# Recognition of a Microcystis Hfq-related protein by an antibody Fv

The target was an Hfq-related domain-containing protein from Microcystis: MSQFDPGLPSIKQVQSYIQEKREVEIKLSTDDLLVGRILWQDVNCLYLVDHYDKPTLIWQQSLVYLRPKA

The starting antibody Fv was: VH: QVQLQQSGPRLVRPSQTLSLTCAISGDSVTSDEYAWSWIRQSPSRGLEWLGRTFYMFNWSNDYAVSVKSRITVNPDTSRNQFTLQLNSVTPEDTALYYCARSRLFGEGRYFGYWGQGTLVTVSS VL: QSALTQPASVSGSPGQSITISCTGTSSDDVDLDVVSWYQQHPDKAPKVLLYDVSKRPSGVSSRFSGSKSGNTASLTISGLQAEDQADYHCSSSGKSFTKVFGGGTKLTVL

Co-folded model of the target and the binder:
């Protein structure tokens, strides 16, 4: 089983974005660029909702990068 | 069966805060399937979505741009209800106010259940 | 101005088909893939007729159908009946996690 370590700097940073309701850009290994806010995260997934309230469950191993939108 | 029951004053003076309550039966305000919205209706503007609250691991709010600086929508989990507070009202806030439930995500993200409506008049 | 534009009124005779349009001001302002349509009789709360463009909730007559093309969603009422005389509203998701309604359309059955 994978362990979720909330103490990791990456996990803390994403958790900060969740709490701030921060809009982010997420690049996937498929070359898709997703834009929205992350509502929650767990060991395997990020739950992203775009501007139009469309949710995407993202499996974390598919991420290339995640950054706050300007 | 899900039912939304509204309460609150029907007359509010300009510059005061409009406060309304929507009590929920047959469902929980903490459900992660639904969002809880306030919508108002006036002859000049028609239906106007004002804002929502919902729970998904954390509480979140979204507000219409036109009222964002004056609105707060809060859950009350102990009473299974949610509230609207609209500050600094003017006569243009006179409207029939509805609370409504919509599915948060997935198929069927429409307003399926509505409160009975509360006509709020803003005047001296 | 609303991000969704509807005609103010439409009319038809019993048995005819009528169509009500709902047009976004820009393809980036609203997501027409999640348009819902509501019927509202006087002194009543709106009642959903269609969601996600063309899907009908249980209990809604198949006389109500929906479509979209480009930046316009449409509600079609076939076999028009007197009871269809009401206000009709479209709604969808707007920018910045908002919801929007069109201005509403009054349907008169002649």
């Amino acid at each position: 089983m994978s362990q979720f370590d909330p103490g990791l700097p990456s996990i803390k940073q994403v958790q900060s974005y969740i709490q701030e309701k921060r809009e982010v850009e997420i690049k996937l290994s498929t070359d898709d660029l997703l834009v929205g806010r992350i509502l929650w995260q767990d060991v395997n997934c990020l739950y992203l909702v775009d501007h139009y309230d469309k949710p995407t469950l993202i499996w974390q191993q598919s991420l290339v990068y995640l950054r706050p939108k300007a | 069966q899900v039912q939304l029951q509204q309460s609150g004053p029907r007359l509010v003076r300009p510059s005061q805060t409009l406060s309304l309550t929507c009590a929920i039966s047959g469902d929980s305000v903490t459900s992660d399937e639904y969002a809880w919205s306030w919508i108002r209706q006036s002859p000049s503007r028609g239906l106007e979505w004002l804002g929502r609250t919902f729970y998904m691991f954390n509480w979140s709010n979204d507000y219409a741009v036109s009222v964002k600086s004056r609105i707060t929508v809060n859950p009350d989990t102990s009473r299974n209800q949610f509230t609207l507070q609209l500050n600094s009202v003017t006569p243009e806030d006179t409207a029939l106010y509805y609370c409504a439930r919509s599915r948060l995500f997935g198929e069927g993200r429409y307003f399926g259940y509505w409160g009975q409506g509360t006509l709020v008049t803003v005047s001296s | 101005q609303s991000a969704l534009t509807q005609p103010a009124s439409v009319s038809g005779s019993p048995g005819q088909s009528i169509t009500i349009s709902c047009t976004g001001t820009s393809s980036d302002d609203v997501d027409l893939d999640v348009v819902s349509w509501y019927q509202q009789h006087p002194d009543k709360a709106p009642k959903v007729l269609l969601y996600d463009v063309s899907k009908r909730p249980s209990g809604v007559s198949s006389r109500f159908s929906g479509s979209k093309s480009g930046n316009t969603a449409s509600l079609t009422i076939s076999g028009l009946q007197a009871e269809d005389q009401a206000d009709y509203h479209c709604s969808s998701s707007g920018k910045s996690f908002t919801k929007v309604f069109g201005g509403g359309t009054k349907l008169t059955v002649l």

The site combined hydrophobic strand residues (L39, W40, Y47, V49) with charged neighbours (R37, D53, K54) and a loop bearing H51 and Y52. Binder residues are marked VH or VL, target residues have no prefix, and numbering is sequential along each chain.

All structures and binding outcomes here were predicted, not measured. Each mutant was compared with the parent sequence, the best design up to that point, which changed only where stated.

## VH F105P/VL F97W

VH F105 lay against L39, Y47, V49 and P55, and VL F97 against R37, D50 and H51. With proline and tryptophan in their respective places, predicted affinity climbed, and the mutant became the parent sequence. Proline made only glancing contacts, while tryptophan added E23, G36 and D53 and hydrogen-bonded to the D50 and H51 backbones. The larger ring plausibly helped, although neither substitution was tested alone.

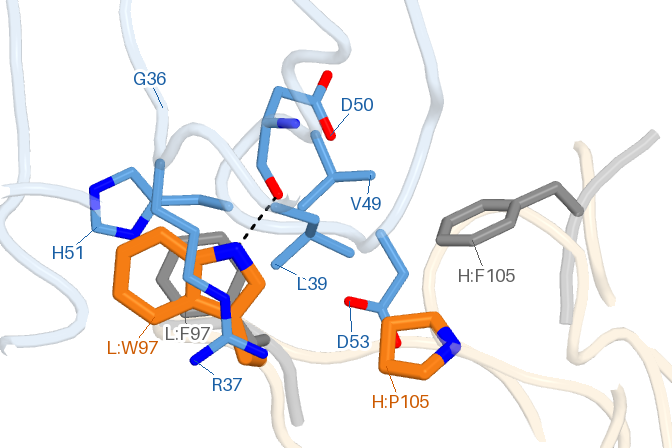
VL F97W and VH F105P are shown with old side chains gray, new ones orange and target residues, including R37, L39 and D50, blue. Each close-up shows one of several predicted models, with close polar atoms joined by dashes; the description keeps to bonds found in a majority of the models.

## VH P105H/VL G94I

VH P105 grazed the strands around L39, and VL G94 brushed H51 and Y52. Histidine and isoleucine were evaluated here, and the prediction was strongly unfavorable. No reliable complex emerged, so crowding by the larger side chains remained a conjecture.

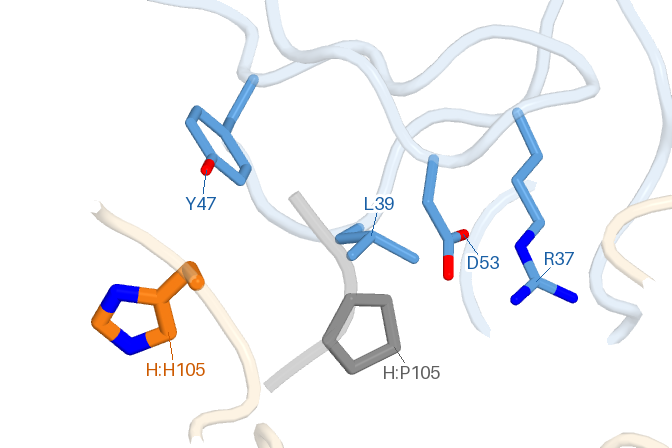
VH P105H is overlaid on the parent pose beside R37, L39, Y47 and D53.

## VH L104F/VL D31L

VH L104 had no stable contact, while VL D31 touched Y52 and formed a salt bridge with K54. Phenylalanine and leucine together appeared to leave predicted binding about unchanged. In a shifted pose, phenylalanine reached L39, V49 and D53, and leucine kept Y52. Lost salt bridges to K54 may have offset the added packing.

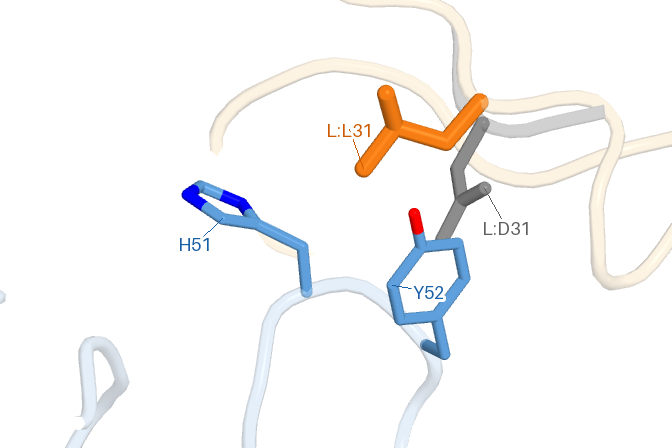
VL D31L is shown near H51 and Y52, with the parent overlaid on the new pose.

## VL D28S/VL G94P

The VL D28 backbone hydrogen-bonded to Y52, and VL G94 skimmed the same loop. Serine and proline here were a probable impairment in the model. The pose moved, losing that bond and the salt bridge from VL D31 to K54, perhaps because the binder's loops had changed shape.

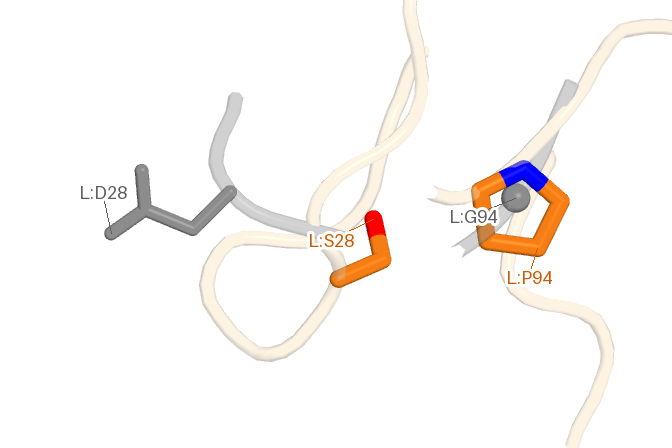
VL G94P and VL D28S are shown with the parent overlaid on the new pose and no target residue near enough to draw.

## VL S93T/VL W97F

VL S93 touched Y52 and hydrogen-bonded to its backbone, while VL W97 covered the patch around R37 and D50. Where threonine and phenylalanine replaced them, predicted affinity fell steeply. The Fv could not be placed with confidence. Since the starting design had accommodated this phenylalanine, threonine's extra methyl group may have contributed.

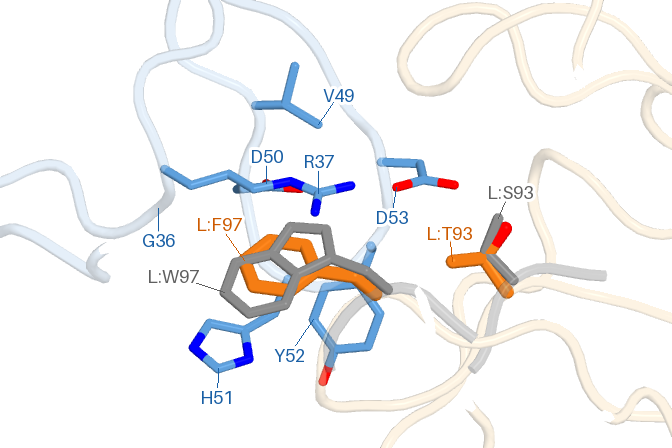
VL W97F and VL S93T are shown with R37, D50, H51 and Y52.

## VH S60T/VL K95D

VH S60 rested on K21, and VL K95 scarcely reached H51 and Y52. Threonine and aspartate were assessed together, and the prediction was favorable, so both entered the parent sequence. Threonine kept K21, while aspartate hydrogen-bonded to H51 and lay against Y52. A short acceptor probably suited the histidine better than lysine had, though new VH contacts with K21, L39 and Y47 may also have counted.

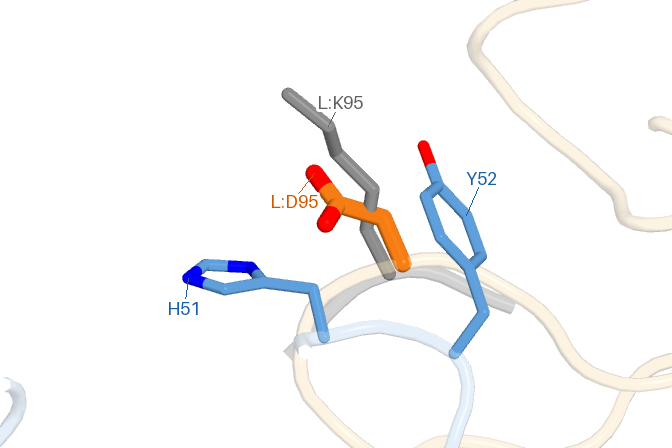
VL K95D is shown beside H51 and Y52.

## VH L104F/VL V34G

Neither VH L104 nor VL V34 touched the target consistently. Phenylalanine and glycine appeared to improve modelled binding, and both were carried forward. The ring settled against L39 and D53, and although glycine made no stable contact, the nearby VL V30 backbone gained a hydrogen bond to Y52. This time the added packing came with the VL D31 salt bridge intact, a possible reason for the gain.

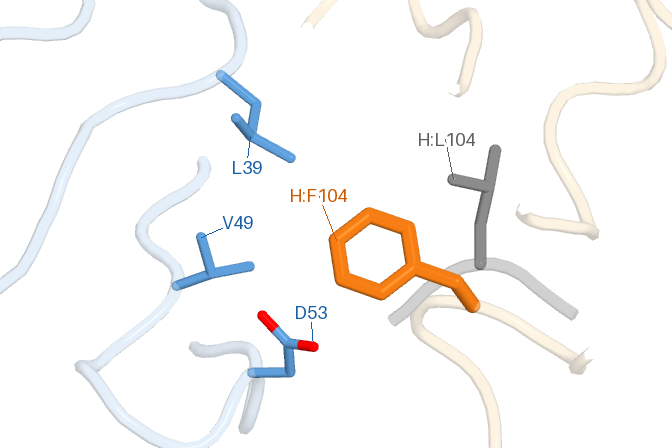
VH L104F is shown with L39, V49 and D53.

## VH R52A/VH N58R

VH R52 formed a salt bridge with D53, despite lying near the positive R37, and VH N58 hydrogen-bonded to Q19. Alanine and arginine here were a probable severe impairment of computed binding. No dependable pose was found, but alanine could not have preserved the salt bridge.

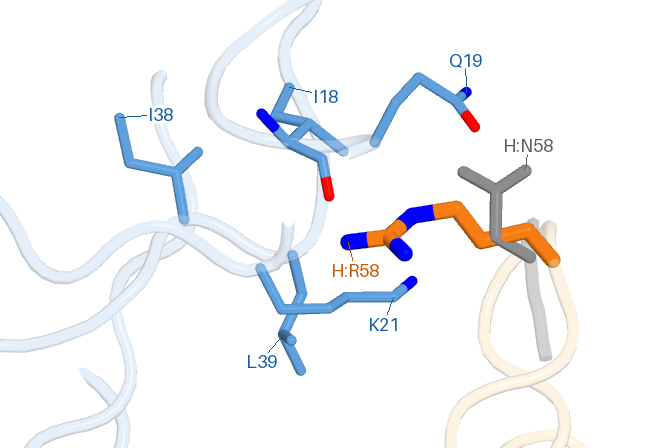
VH N58R is overlaid on the parent pose near I18, Q19 and K21.

## VH R52H/VH N58H

Where histidines replaced these same partners of D53 and Q19, predicted affinity dropped sharply. VH H52 made no lasting contact, and VH H58 leaned on I18. Shorter than arginine and mostly uncharged, histidine was presumably a poor partner for D53, although the lost Q19 bond could also have mattered.

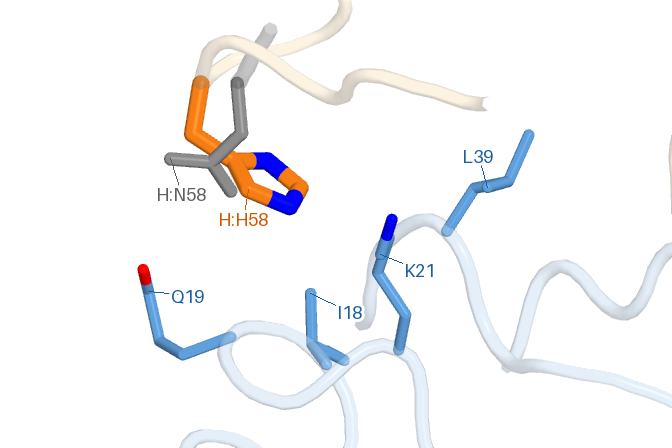
VH N58H is shown with I18, Q19, K21 and L39.

## VH P105R/VL V30N

VH P105 now sat against Y47 and P55, and the VL V30 backbone bonded to Y52. Arginine and asparagine were evaluated, and the predicted effect was unfavorable. Arginine only grazed Y47, and asparagine lost the Y52 bond. A long, charged side chain probably fitted proline's nonpolar niche poorly.

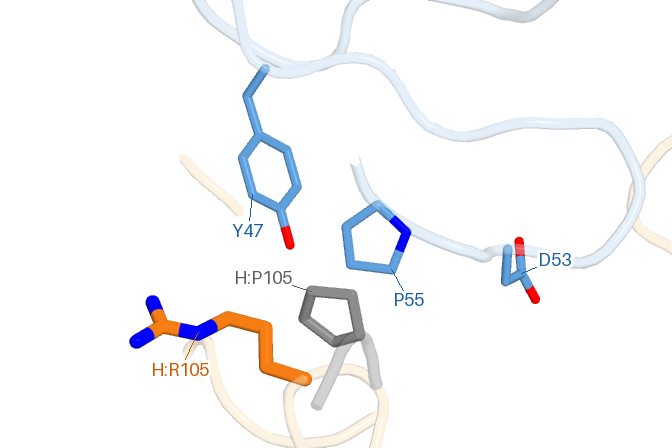
VH P105R is shown with Y47, D53 and P55.

## VH W59E/VL D31M

VH W59 bonded to K21 through its backbone, and VL D31 engaged Y52 and K54. Glutamate and methionine appeared to impair predicted binding. The K21 bond survived, but the K54 salt bridge disappeared, as did some VH packing on L39, W40 and Y47. An earlier mutant had tolerated losing that bridge, so the disturbed packing seemed the likelier cause.

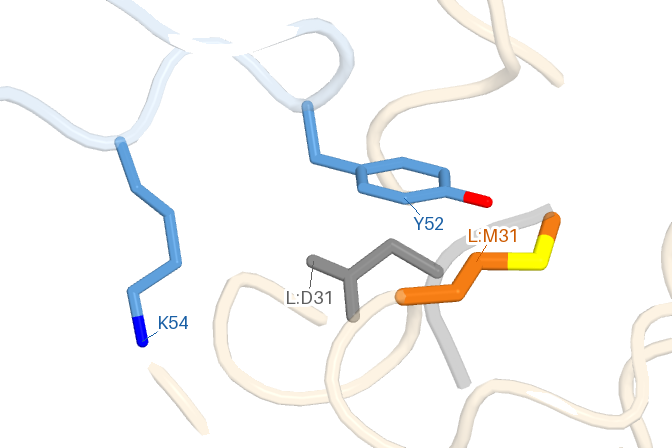
VL D31M is shown beside Y52 and K54.

## VH W59D/VH F104V

The VH W59 backbone held K21, while VH F104 covered L39 and D53. Aspartate and valine were modelled as a probable impairment. The backbone bond persisted, but valine made no stable contact, apparently being too short to stand in for the ring.

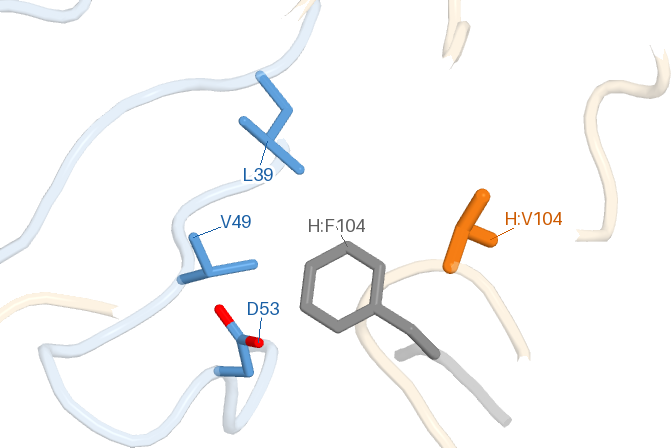
VH F104V is shown with L39, V49 and D53.

## VH F104M/VL S93V

VH F104 met L39 and D53, and VL S93 bonded to the Y52 backbone. With methionine and valine substituted, expected affinity plunged. Methionine did not settle on the target, and valine, lacking a hydroxyl, touched Y52 without bonding to it. Either loss could have contributed.

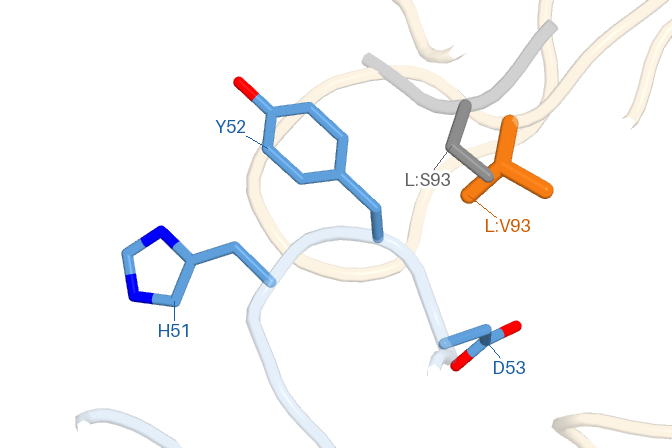
VL S93V is shown with H51, Y52 and D53.

## VH F54M/VL V30E

VH F54 pressed on L39, and the VL V30 backbone bonded to Y52. Methionine and glutamate were assessed, and the computed verdict was unfavorable. Both interactions gave way to faint contacts, with R37 and Y52 respectively. A flexible chain may have covered L39 less well than a flat ring.

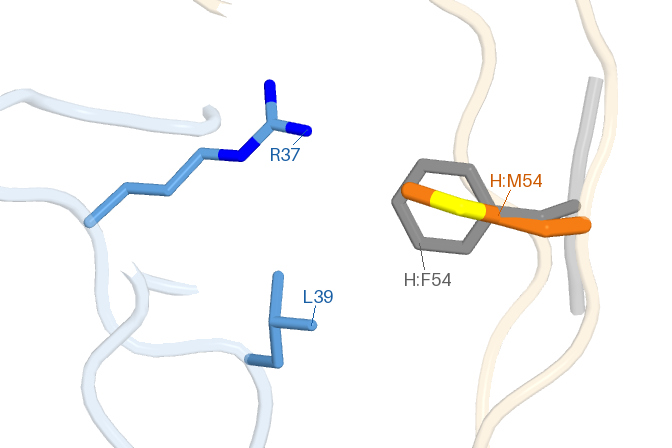
VH F54M is shown beside R37 and L39.

## VL D31V/VL W97Y

VL D31 engaged Y52 and K54, while VL W97 spanned E23, G36, R37, D50 and H51. Valine and tyrosine appeared to have little net effect on predicted binding. Valine kept Y52, and tyrosine retained most of the aromatic packing. Its new hydrogen bond to E23 perhaps compensated for the polar contacts lost.

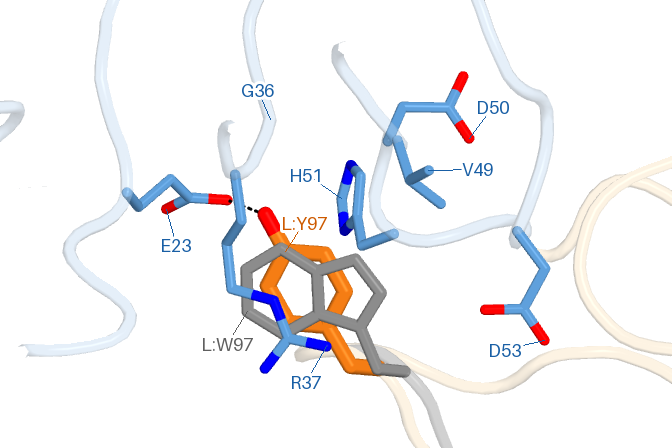
VL W97Y is shown with E23, R37, D50 and H51.

## VH W59D/VH F104K

VH W59 offered its backbone to K21, and VH F104 lay on L39 and D53. Aspartate and lysine were a probable major impairment in the prediction. Neither held a steady contact, despite the opposite charges of K21 and D53, and VH packing on W40 and Y47 diminished. Charge apparently could not replace aromatic bulk here.

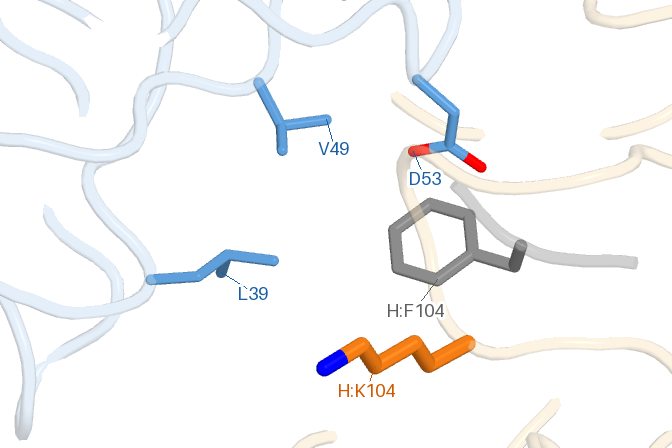
VH F104K is shown with L39, V49 and D53.

## VH F57P/VL W97F

VH F57 touched W40, and VL W97 bonded to the D50 and H51 backbones. Where proline and phenylalanine were introduced, predicted affinity declined. Proline kept W40, but neighbouring VH M56 lost W40 and Y47. Phenylalanine gave up E23, G36 and the hydrogen bonds, possibly because its ring lacked the donor that tryptophan and tyrosine offered.

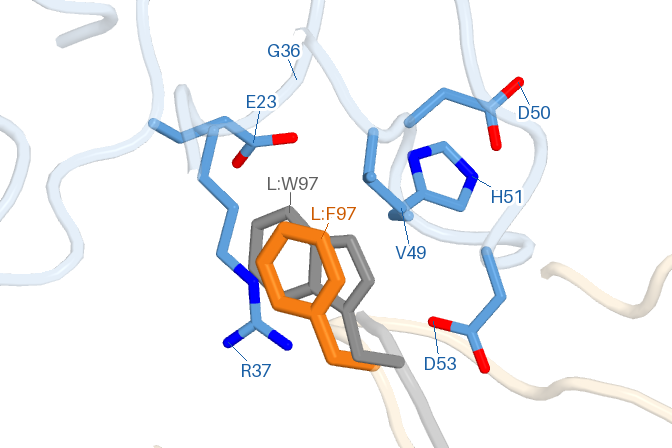
VL W97F is shown with E23, G36, R37, D50 and H51.

## The final design and what the site favored

The best design carried VH S60T/L104F/P-loop neighbour F105P and VL V34G/K95D/F97W. Its interface was modelled with confidence, and it was predicted to bind far better than the starting Fv.

Its sequence was: VH: QVQLQQSGPRLVRPSQTLSLTCAISGDSVTSDEYAWSWIRQSPSRGLEWLGRTFYMFNWTNDYAVSVKSRITVNPDTSRNQFTLQLNSVTPEDTALYYCARSRFPGEGRYFGYWGQGTLVTVSS VL: QSALTQPASVSGSPGQSITISCTGTSSDDVDLDGVSWYQQHPDKAPKVLLYDVSKRPSGVSSRFSGSKSGNTASLTISGLQAEDQADYHCSSSGDSWTKVFGGGTKLTVL

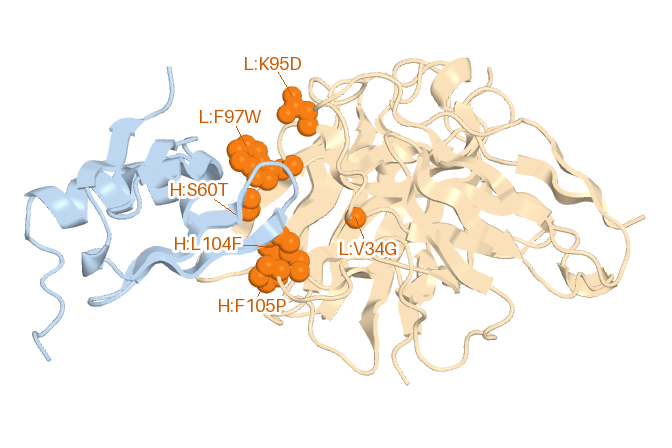
The final complex is shown with the target pale blue, the binder pale orange and the substituted side chains as orange spheres.

Because substitutions came in pairs, preferences at single positions remained inferences. Over L39, W40, Y47 and P55, the predictions favored nonpolar cover: aromatic rings at VH 54, 57 and 104, methionine at VH 56 and a compact proline at VH 105. Around H51 and Y52, they favored an aromatic hydrogen-bond donor at VL 97, serine at VL 93 and aspartate at VL 95.

VH R52 and VL K99 paired with D53, VH D62 paired with R37, and VH N58 and VH T60 supplied polar partners for Q19 and K21. The salt bridge from VL D31 to K54 seemed more negotiable. The predictions disfavored mutants that replaced VH R52 and VH N58 together, put an acid at VH 59, removed the ring at VH 104, placed a large polar residue at VH 105, branched the side chain at VL 93 or gave up glycine at VL 94.